# Fitting a minibinder to a tetratricopeptide repeat protein

Glycine has no side chain, so where it sits in a helix it leaves a shallow hollow. Two neighboring glycines mark this site on our target, a tetratricopeptide repeat protein from Cyanophyceae. The binder has 76 residues and meets it with two helices and a connecting loop.

Target sequence: ALAILQPINHREFEANSLGGLGNAYKSLGQYQEAIGFYQQSLEIAREIGYRLGEGMSLGGLGNAYYSLGQYQEAIGFYQQFLEIKREIGNRLVEGITWFNLGIALEKENRKLDAIGAFRNSRQLFQSMELDANVQMAENEIQRIEANSATPSHSNRNWLKNATNFLWRVVRAQFRQRG

Starting binder: MSVDDMTDEDEAELEEWLDRMEEAKRIMEIARRNGSGDSDKTLGDEFDRIEWLEQLDKNIKILEEFLEERRRRRRR

Structure prediction before any mutation:
Amino acid sequence: ALAILQPINHREFEANSLGGLGNAYKSLGQYQEAIGFYQQSLEIAREIGYRLGEGMSLGGLGNAYYSLGQYQEAIGFYQQFLEIKREIGNRLVEGITWFNLGIALEKENRKLDAIGAFRNSRQLFQSMELDANVQMAENEIQRIEANSATPSHSNRNWLKNATNFLWRVVRAQFRQRG
Amino acid sequence: MSVDDMTDEDEAELEEWLDRMEEAKRIMEIARRNGSGDSDKTLGDEFDRIEWLEQLDKNIKILEEFLEERRRRRRR
Repeated sequence: ALAILQPINHREFEANSLGGLGNAYKSLGQYQEAIGFYQQSLEIAREIGYRLGEGMSLGGLGNAYYSLGQYQEAIGFYQQFLEIKREIGNRLVEGITWFNLGIALEKENRKLDAIGAFRNSRQLFQSMELDANVQMAENEIQRIEANSATPSHSNRNWLKNATNFLWRVVRAQFRQRG
Repeated sequence: MSVDDMTDEDEAELEEWLDRMEEAKRIMEIARRNGSGDSDKTLGDEFDRIEWLEQLDKNIKILEEFLEERRRRRRR
């Protein structure tokens, strides 16, 4: 159908058009239709070696599946993006992808993996001096670590005293902010 | 392929693609102006929208120029 555009490198054109439609349907909240368009775009991008389009479609698929609550699928697409991240060469998009992977991993109760993903995101945002995004990643790390601090019953007294000191320092900071 | 090689069916298909891309662009522009409220979920939806809008703008311009040239050649 789009063969008439061959002198314009029509396969890349077609992939970008389909990916754009995917994003439009995602913006309408029509995630299943968005996935269909993104998948068509992804298939073409892979066929012709168009890594930028592949990465944009993988990110879109990850976000669409996340919005449907299909977190395992979202994780898979974010991980596929990260496998080709160097060929794309966009540190901002990589940082965003690590952050979104962290969010999806936490939804799957994979807390240590989520912290790792958030740390990678924080490092990239720090390298670009994006202070607000650094703080967002740091907040996610701190929230997960705070929720994980409940010790075993048999060791509770001594560990409780050590962690209570740290929590008193942290709570004092929060009360001062609030 | 040149403008002269295009059939009427080819032209109709390109017009349909143009209409779909313009509608996609309008949807994404409205979402961008309204500050689409997905900030409490995944990060980067605004960035993604901007990236795709750039690609759609390029494609729309290519198609508009191609179809305009065909219309010029058919006017006599």

All structures and binding outcomes here are computed, not measured. Mutations always belong to the binder, and each candidate is compared with the baseline, the best design so far.

## The helices and their connecting loop

In the first helix, A24 rests on target L21; in the second, E51 grazes target M56. Does A24R/E51M weaken the interaction?

Prediction: Yes, greatly. No reliable pose emerges, so new contacts are unknown. Arginine may be too bulky for alanine's place, but the methionine could also contribute.

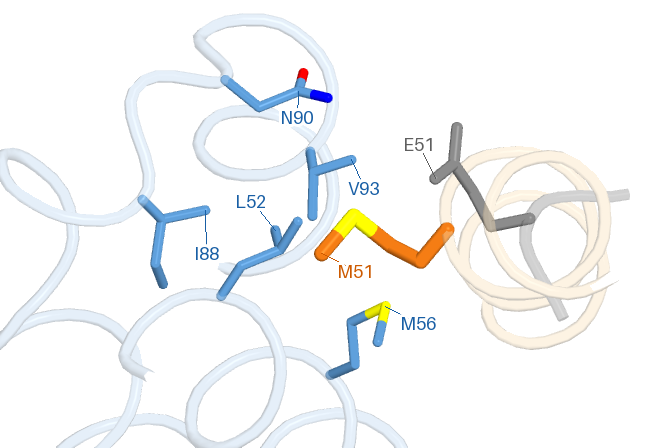
E51M near target M56, N90 and V93, with the old side chain gray, the new one orange and target residues blue. Throughout, dashed lines are the polar contacts of just the one model drawn; only those that persist from model to model count as bonds in the text.

In the loop, T42 touches target Y66 and N100. L43 lies against target I96, F99, F125 and M136, and its backbone hydrogen-bonds to N100. Does T42E/L43A strengthen binding?

Prediction: No, binding stays about the same. E42 finds no lasting partner, and A43 only brushes target L166 and W167. New contacts, from W17 to target F13 and a salt bridge from D48 to target K26, may compensate.

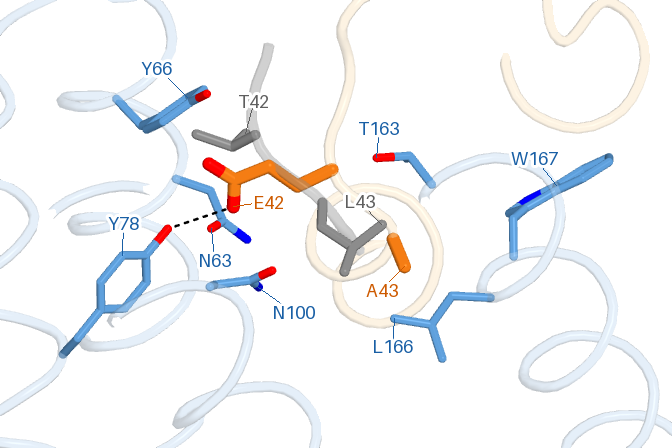
T42E/L43A near target Y66, N100, L166 and W167, with the old binder overlaid on the new pose.

## Around the target's glycines

E13 barely reaches target A1 and L2, while W52 covers target G19 and G20 along with N16, N23, Y38 and M56. Does E13L/W52T cost us anything?

Prediction: Yes, binding is lost. L13 touches target A1, and T52 keeps only G20 and N23, hydrogen-bonding to the latter. Threonine probably leaves much of the hollow empty, though its effect is not isolated.

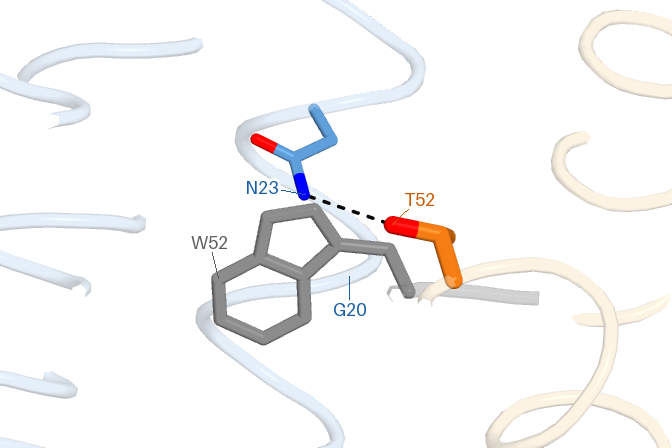
W52T beside target G20 and N23, with the old binder overlaid on the new pose.

One helical turn along, L56 also sits on target G20. What does L56K do to affinity?

Prediction: It reduces it sharply, and the pose becomes uncertain. A likely reason is that lysine brings a charge against a surface offering no counter-charge.

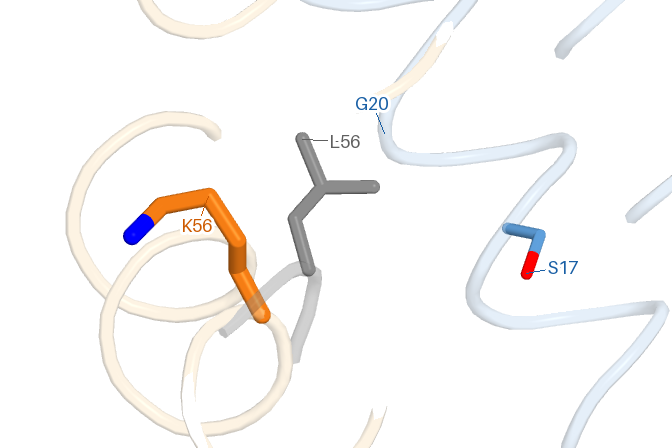
L56K near target S17 and G20, with the variant overlaid on the earlier pose.

Take the same leucine over target G20. Does L56T help or hurt?

Prediction: It hurts. T56 loses G20 and only skims target N16. Together, the two substitutions suggest that this position needs both reach and nonpolar character.

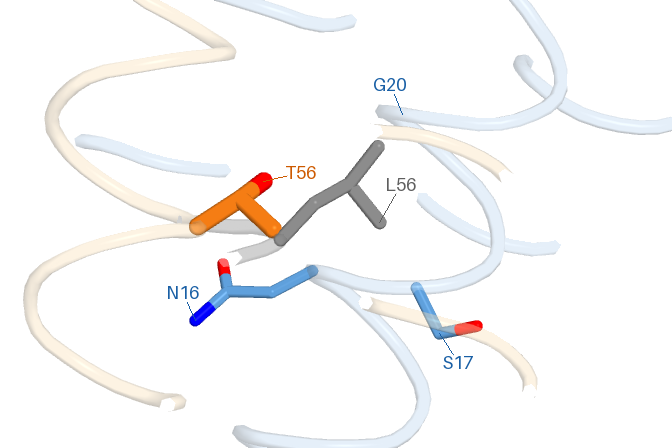
L56T near target N16, S17 and G20.

Return to E13, near the target's N-terminus, and W52, over the glycines. Does E13W/W52L make the binder stick better?

Prediction: No, binding is much worse, with no dependable pose. Leucine is hydrophobic but may be a poor substitute for a broad, flat ring; the added W13 could also interfere.

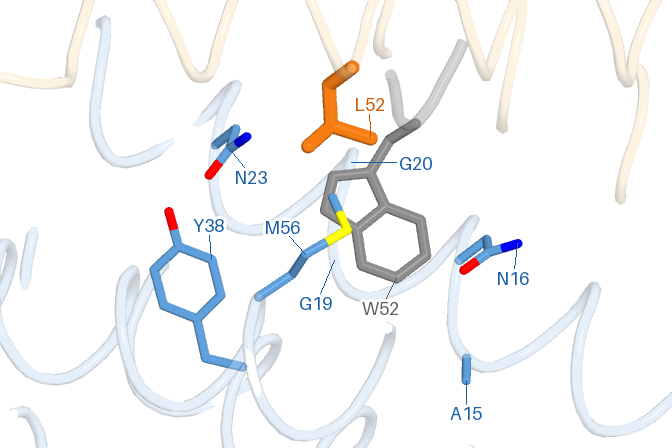
W52L near target N16, G19, G20, N23, Y38 and M56.

## The binder's N-terminal region and second helix

D10, early in the first helix, touches target I4. Does D10E weaken the interaction?

Prediction: No, it is essentially unaffected, and the starting design remains the baseline. E10 lies against target H10 instead, apparently trading one peripheral contact for another with its charge unchanged.

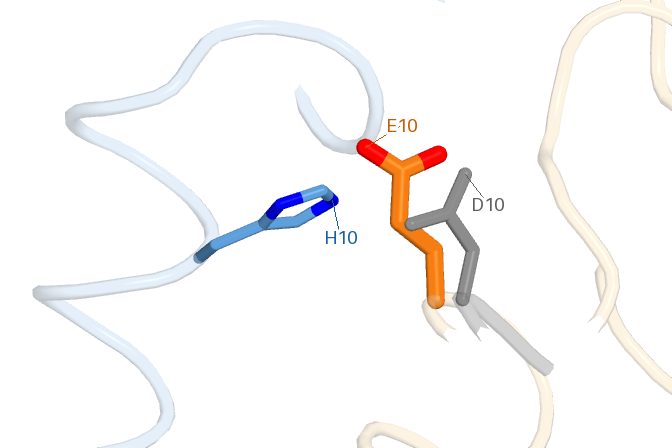
D10E beside target H10, with the old binder overlaid on the new pose.

S2 has no consistent target contact, and F47, in the second helix, leans on target L92 and V93. Does S2T/F47E strengthen binding?

Prediction: Yes, it strengthens binding, and this becomes the baseline. T2 grazes target P7, and E47 meets target I96. The pose shifts, bringing L14 onto target I8 and W17 onto target H10 and F13. That resettling may matter more than either side chain's own contacts.

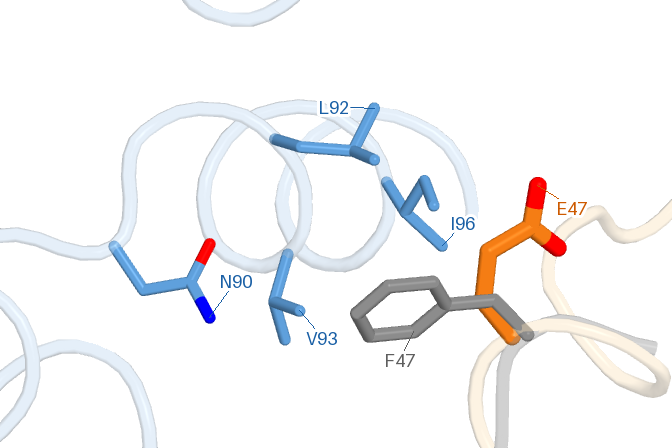
F47E near target N90, L92, V93 and I96.

Now E51 touches target M56 and hydrogen-bonds to N90, while N59 touches target F13 and hydrogen-bonds to N16. Does E51K/N59T cost us anything?

Prediction: No cost; binding holds, and the baseline stays. K51 keeps M56 but loses the bond to N90, and T59 preserves both of asparagine's contacts. The lost bond therefore seems dispensable.

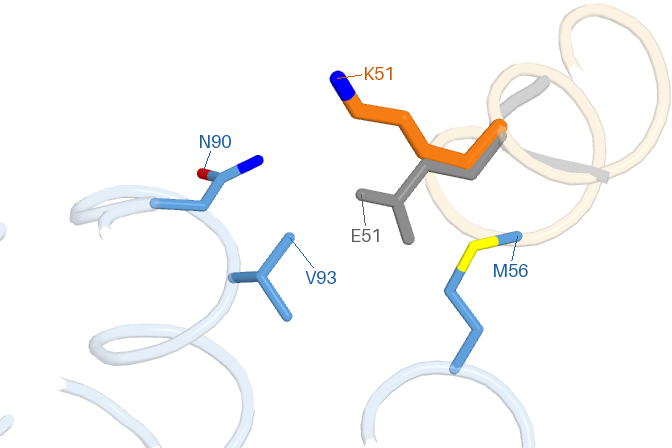
E51K near target M56, N90 and V93.

## Beside the target's F13

M21, in the first helix, lies on target F13. What does M21S do to affinity?

Prediction: It raises it, giving a new baseline. S21 hydrogen-bonds to target S17, and W17 also settles against S17. Either the new bond or the room freed by a smaller side chain could explain the gain.

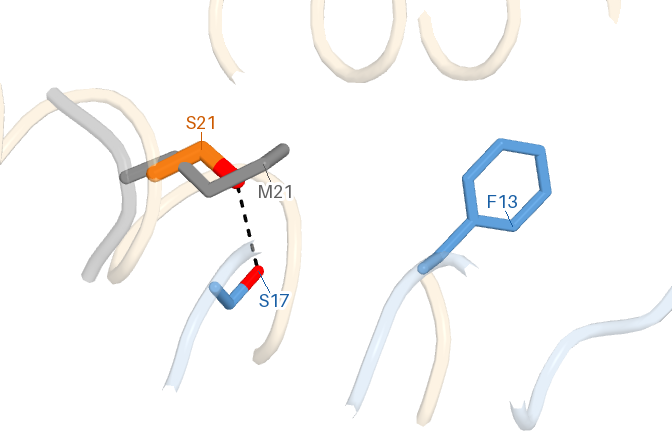
M21S near target F13 and S17.

I27, in the first helix, touches target A24, Y25 and L28; L63, in the second, touches target F13. Does I27L/L63K help or hurt?

Prediction: It hurts. L27 loses L28, and K63 makes no stable contact. Both changes give up hydrophobic packing, so either could be responsible.

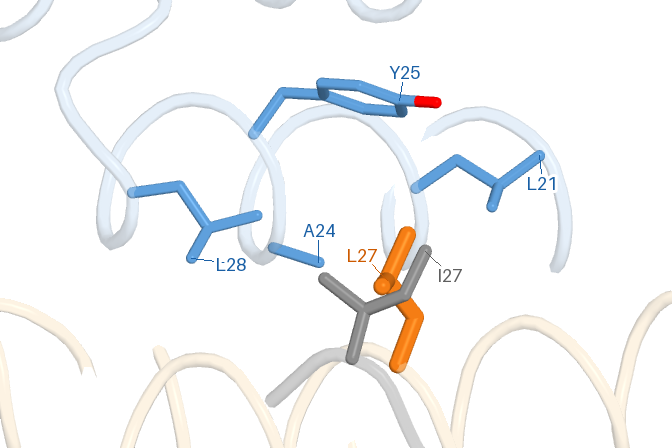
I27L near target L21, A24, Y25 and L28.

L43 sits among target I96, F99, F125 and M136, and L63 again starts on target F13. Does L43W/L63R make the binder stick better?

Prediction: No, it makes binding far worse. W43 keeps leucine's contacts and adds target N133, while R63 has no steady partner. Both candidates with a positive charge at 63 lose F13 there, a plausible shared cause, though tryptophan may also crowd the loop.

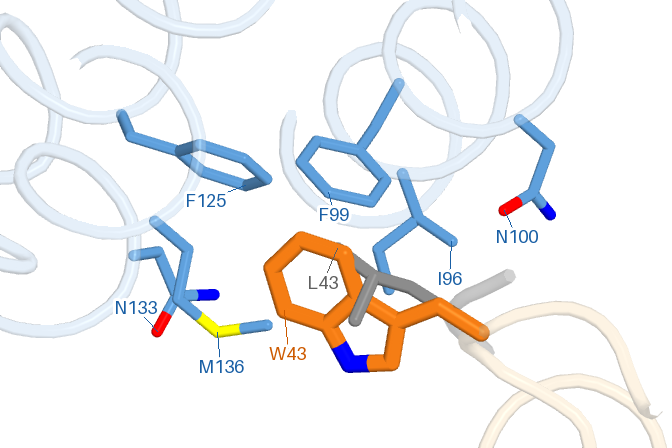
L43W among target I96, F99, N100, F125, N133 and M136.

## The loop and the flanking helices

D38, in the loop, brushes target S27, and W52 spans the glycine hollow. Does D38M/W52E weaken the interaction?

Prediction: Yes, severely. M38 reaches target N63 and Y66. E52 touches target N23 and forms a salt bridge with K26, but leaves both glycines. All three candidates lacking W52 fare worse, which points to the ring, although each carries a second mutation.

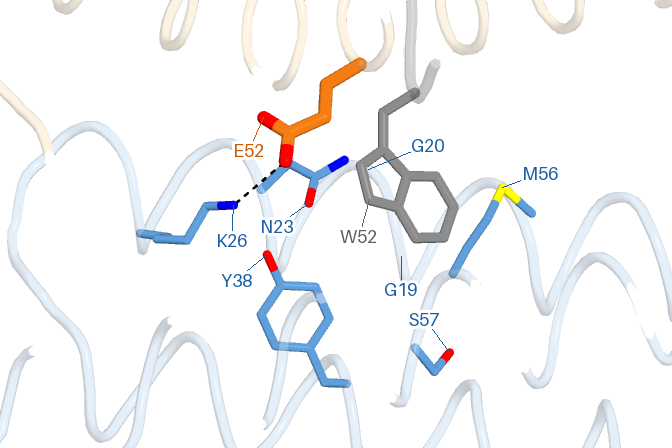
W52E near target G19, G20, N23, K26, Y38 and M56.

Loop residue K41 touches target I103 and pairs with E140, but lies near the like-charged R143. D48 hydrogen-bonds to target N63. Does K41D/D48A strengthen binding?

Prediction: No, binding stays about the same. D41 moves to target Y66, and A48 barely meets target N23. Relief from repulsion may offset the lost polar contacts, or these may simply contribute little.

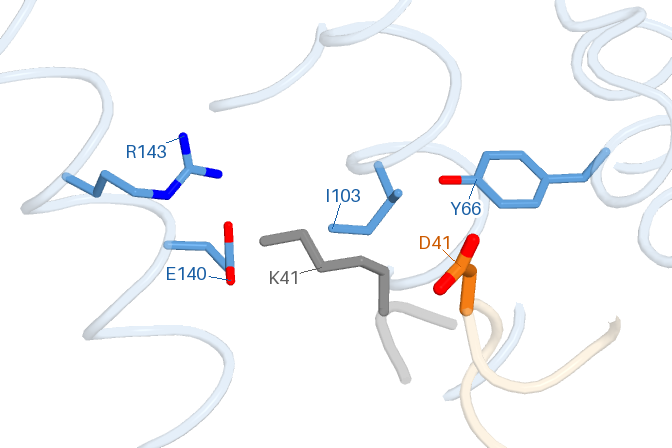
K41D near target Y66, I103, E140 and R143.

S21 hydrogen-bonds to target S17. Does S21A cost us anything?

Prediction: No, binding holds, and serine stays in the baseline. A21 only grazes S17 and has no hydroxyl to offer. The earlier gain over methionine thus probably comes from small size more than from the hydrogen bond.

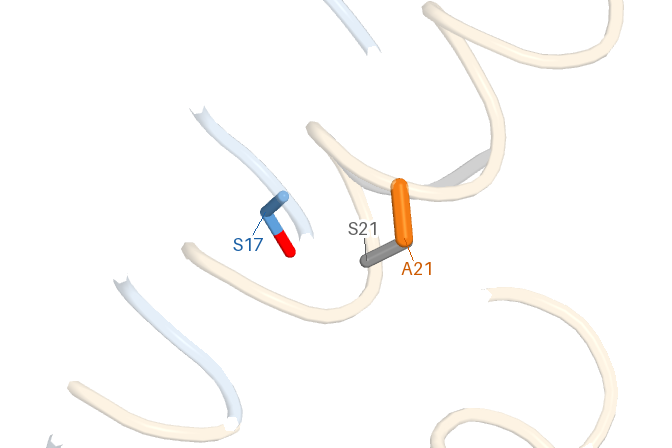
S21A beside target S17.

W17 lies along target E14, S17 and L18, with a backbone hydrogen bond involving S17. T42 touches target Y66 and N100. What does W17I/T42P do to affinity?

Prediction: It raises it, and both mutations are kept. I17 meets target F13 and E14, and P42 adds target N63 to threonine's contacts. R20 now hydrogen-bonds to target S17, while S21 and N59 no longer do. Proline may stiffen the loop and isoleucine may make room for R20, but their contributions cannot be separated.

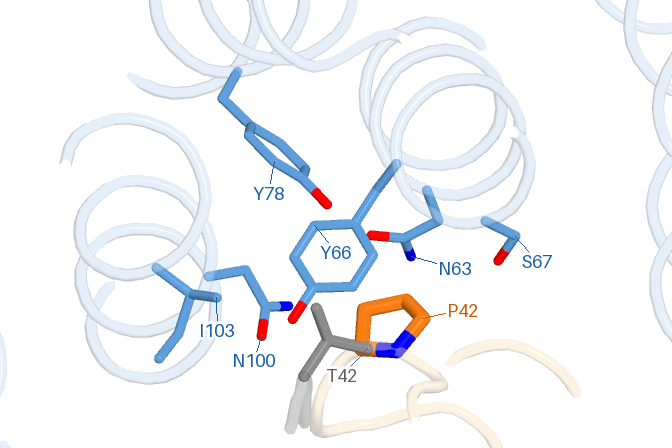
T42P near target N63, Y66, S67, Y78, N100 and I103.

## The whole interface

The best design carries S2T/W17I/M21S/T42P/F47E. It is predicted to bind far better than the starting design, with a confidently modelled interface.

Final binder: MTVDDMTDEDEAELEEILDRSEEAKRIMEIARRNGSGDSDKPLGDEEDRIEWLEQLDKNIKILEEFLEERRRRRRR

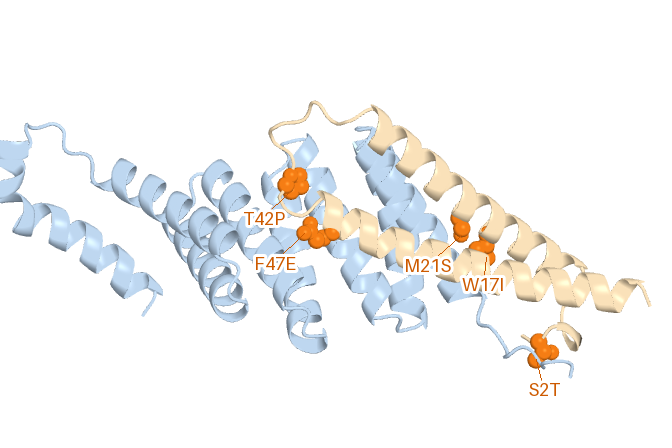
The final complex, with the target pale blue, the binder pale orange and side chains that differ from the start shown as orange spheres.

The predictions favor covering target G19 and G20 with tryptophan at binder position 52 and leucine at 56. The clearest evidence is at 56, where either lysine or threonine alone lowers predicted binding. Near target F13 and S17, they favor a small residue at 21, serine or alanine.

With less certainty, since these mutations come in pairs, they favor alanine at 24 against target L21, isoleucine at 27 against L28, and leucine at 63 against F13. I17 with P42, and T2 with E47, are each favored as pairs. Binder positions 10, 41, 48, 51 and 59 appear tolerant of the changes tried, and L43's hydrophobic contacts can be given up in at least one candidate.

What the predictions suggest avoiding is a smaller replacement for W52, a charge over the glycines or in place of L63, and added bulk at 21 or, more tentatively, at 24 and 43.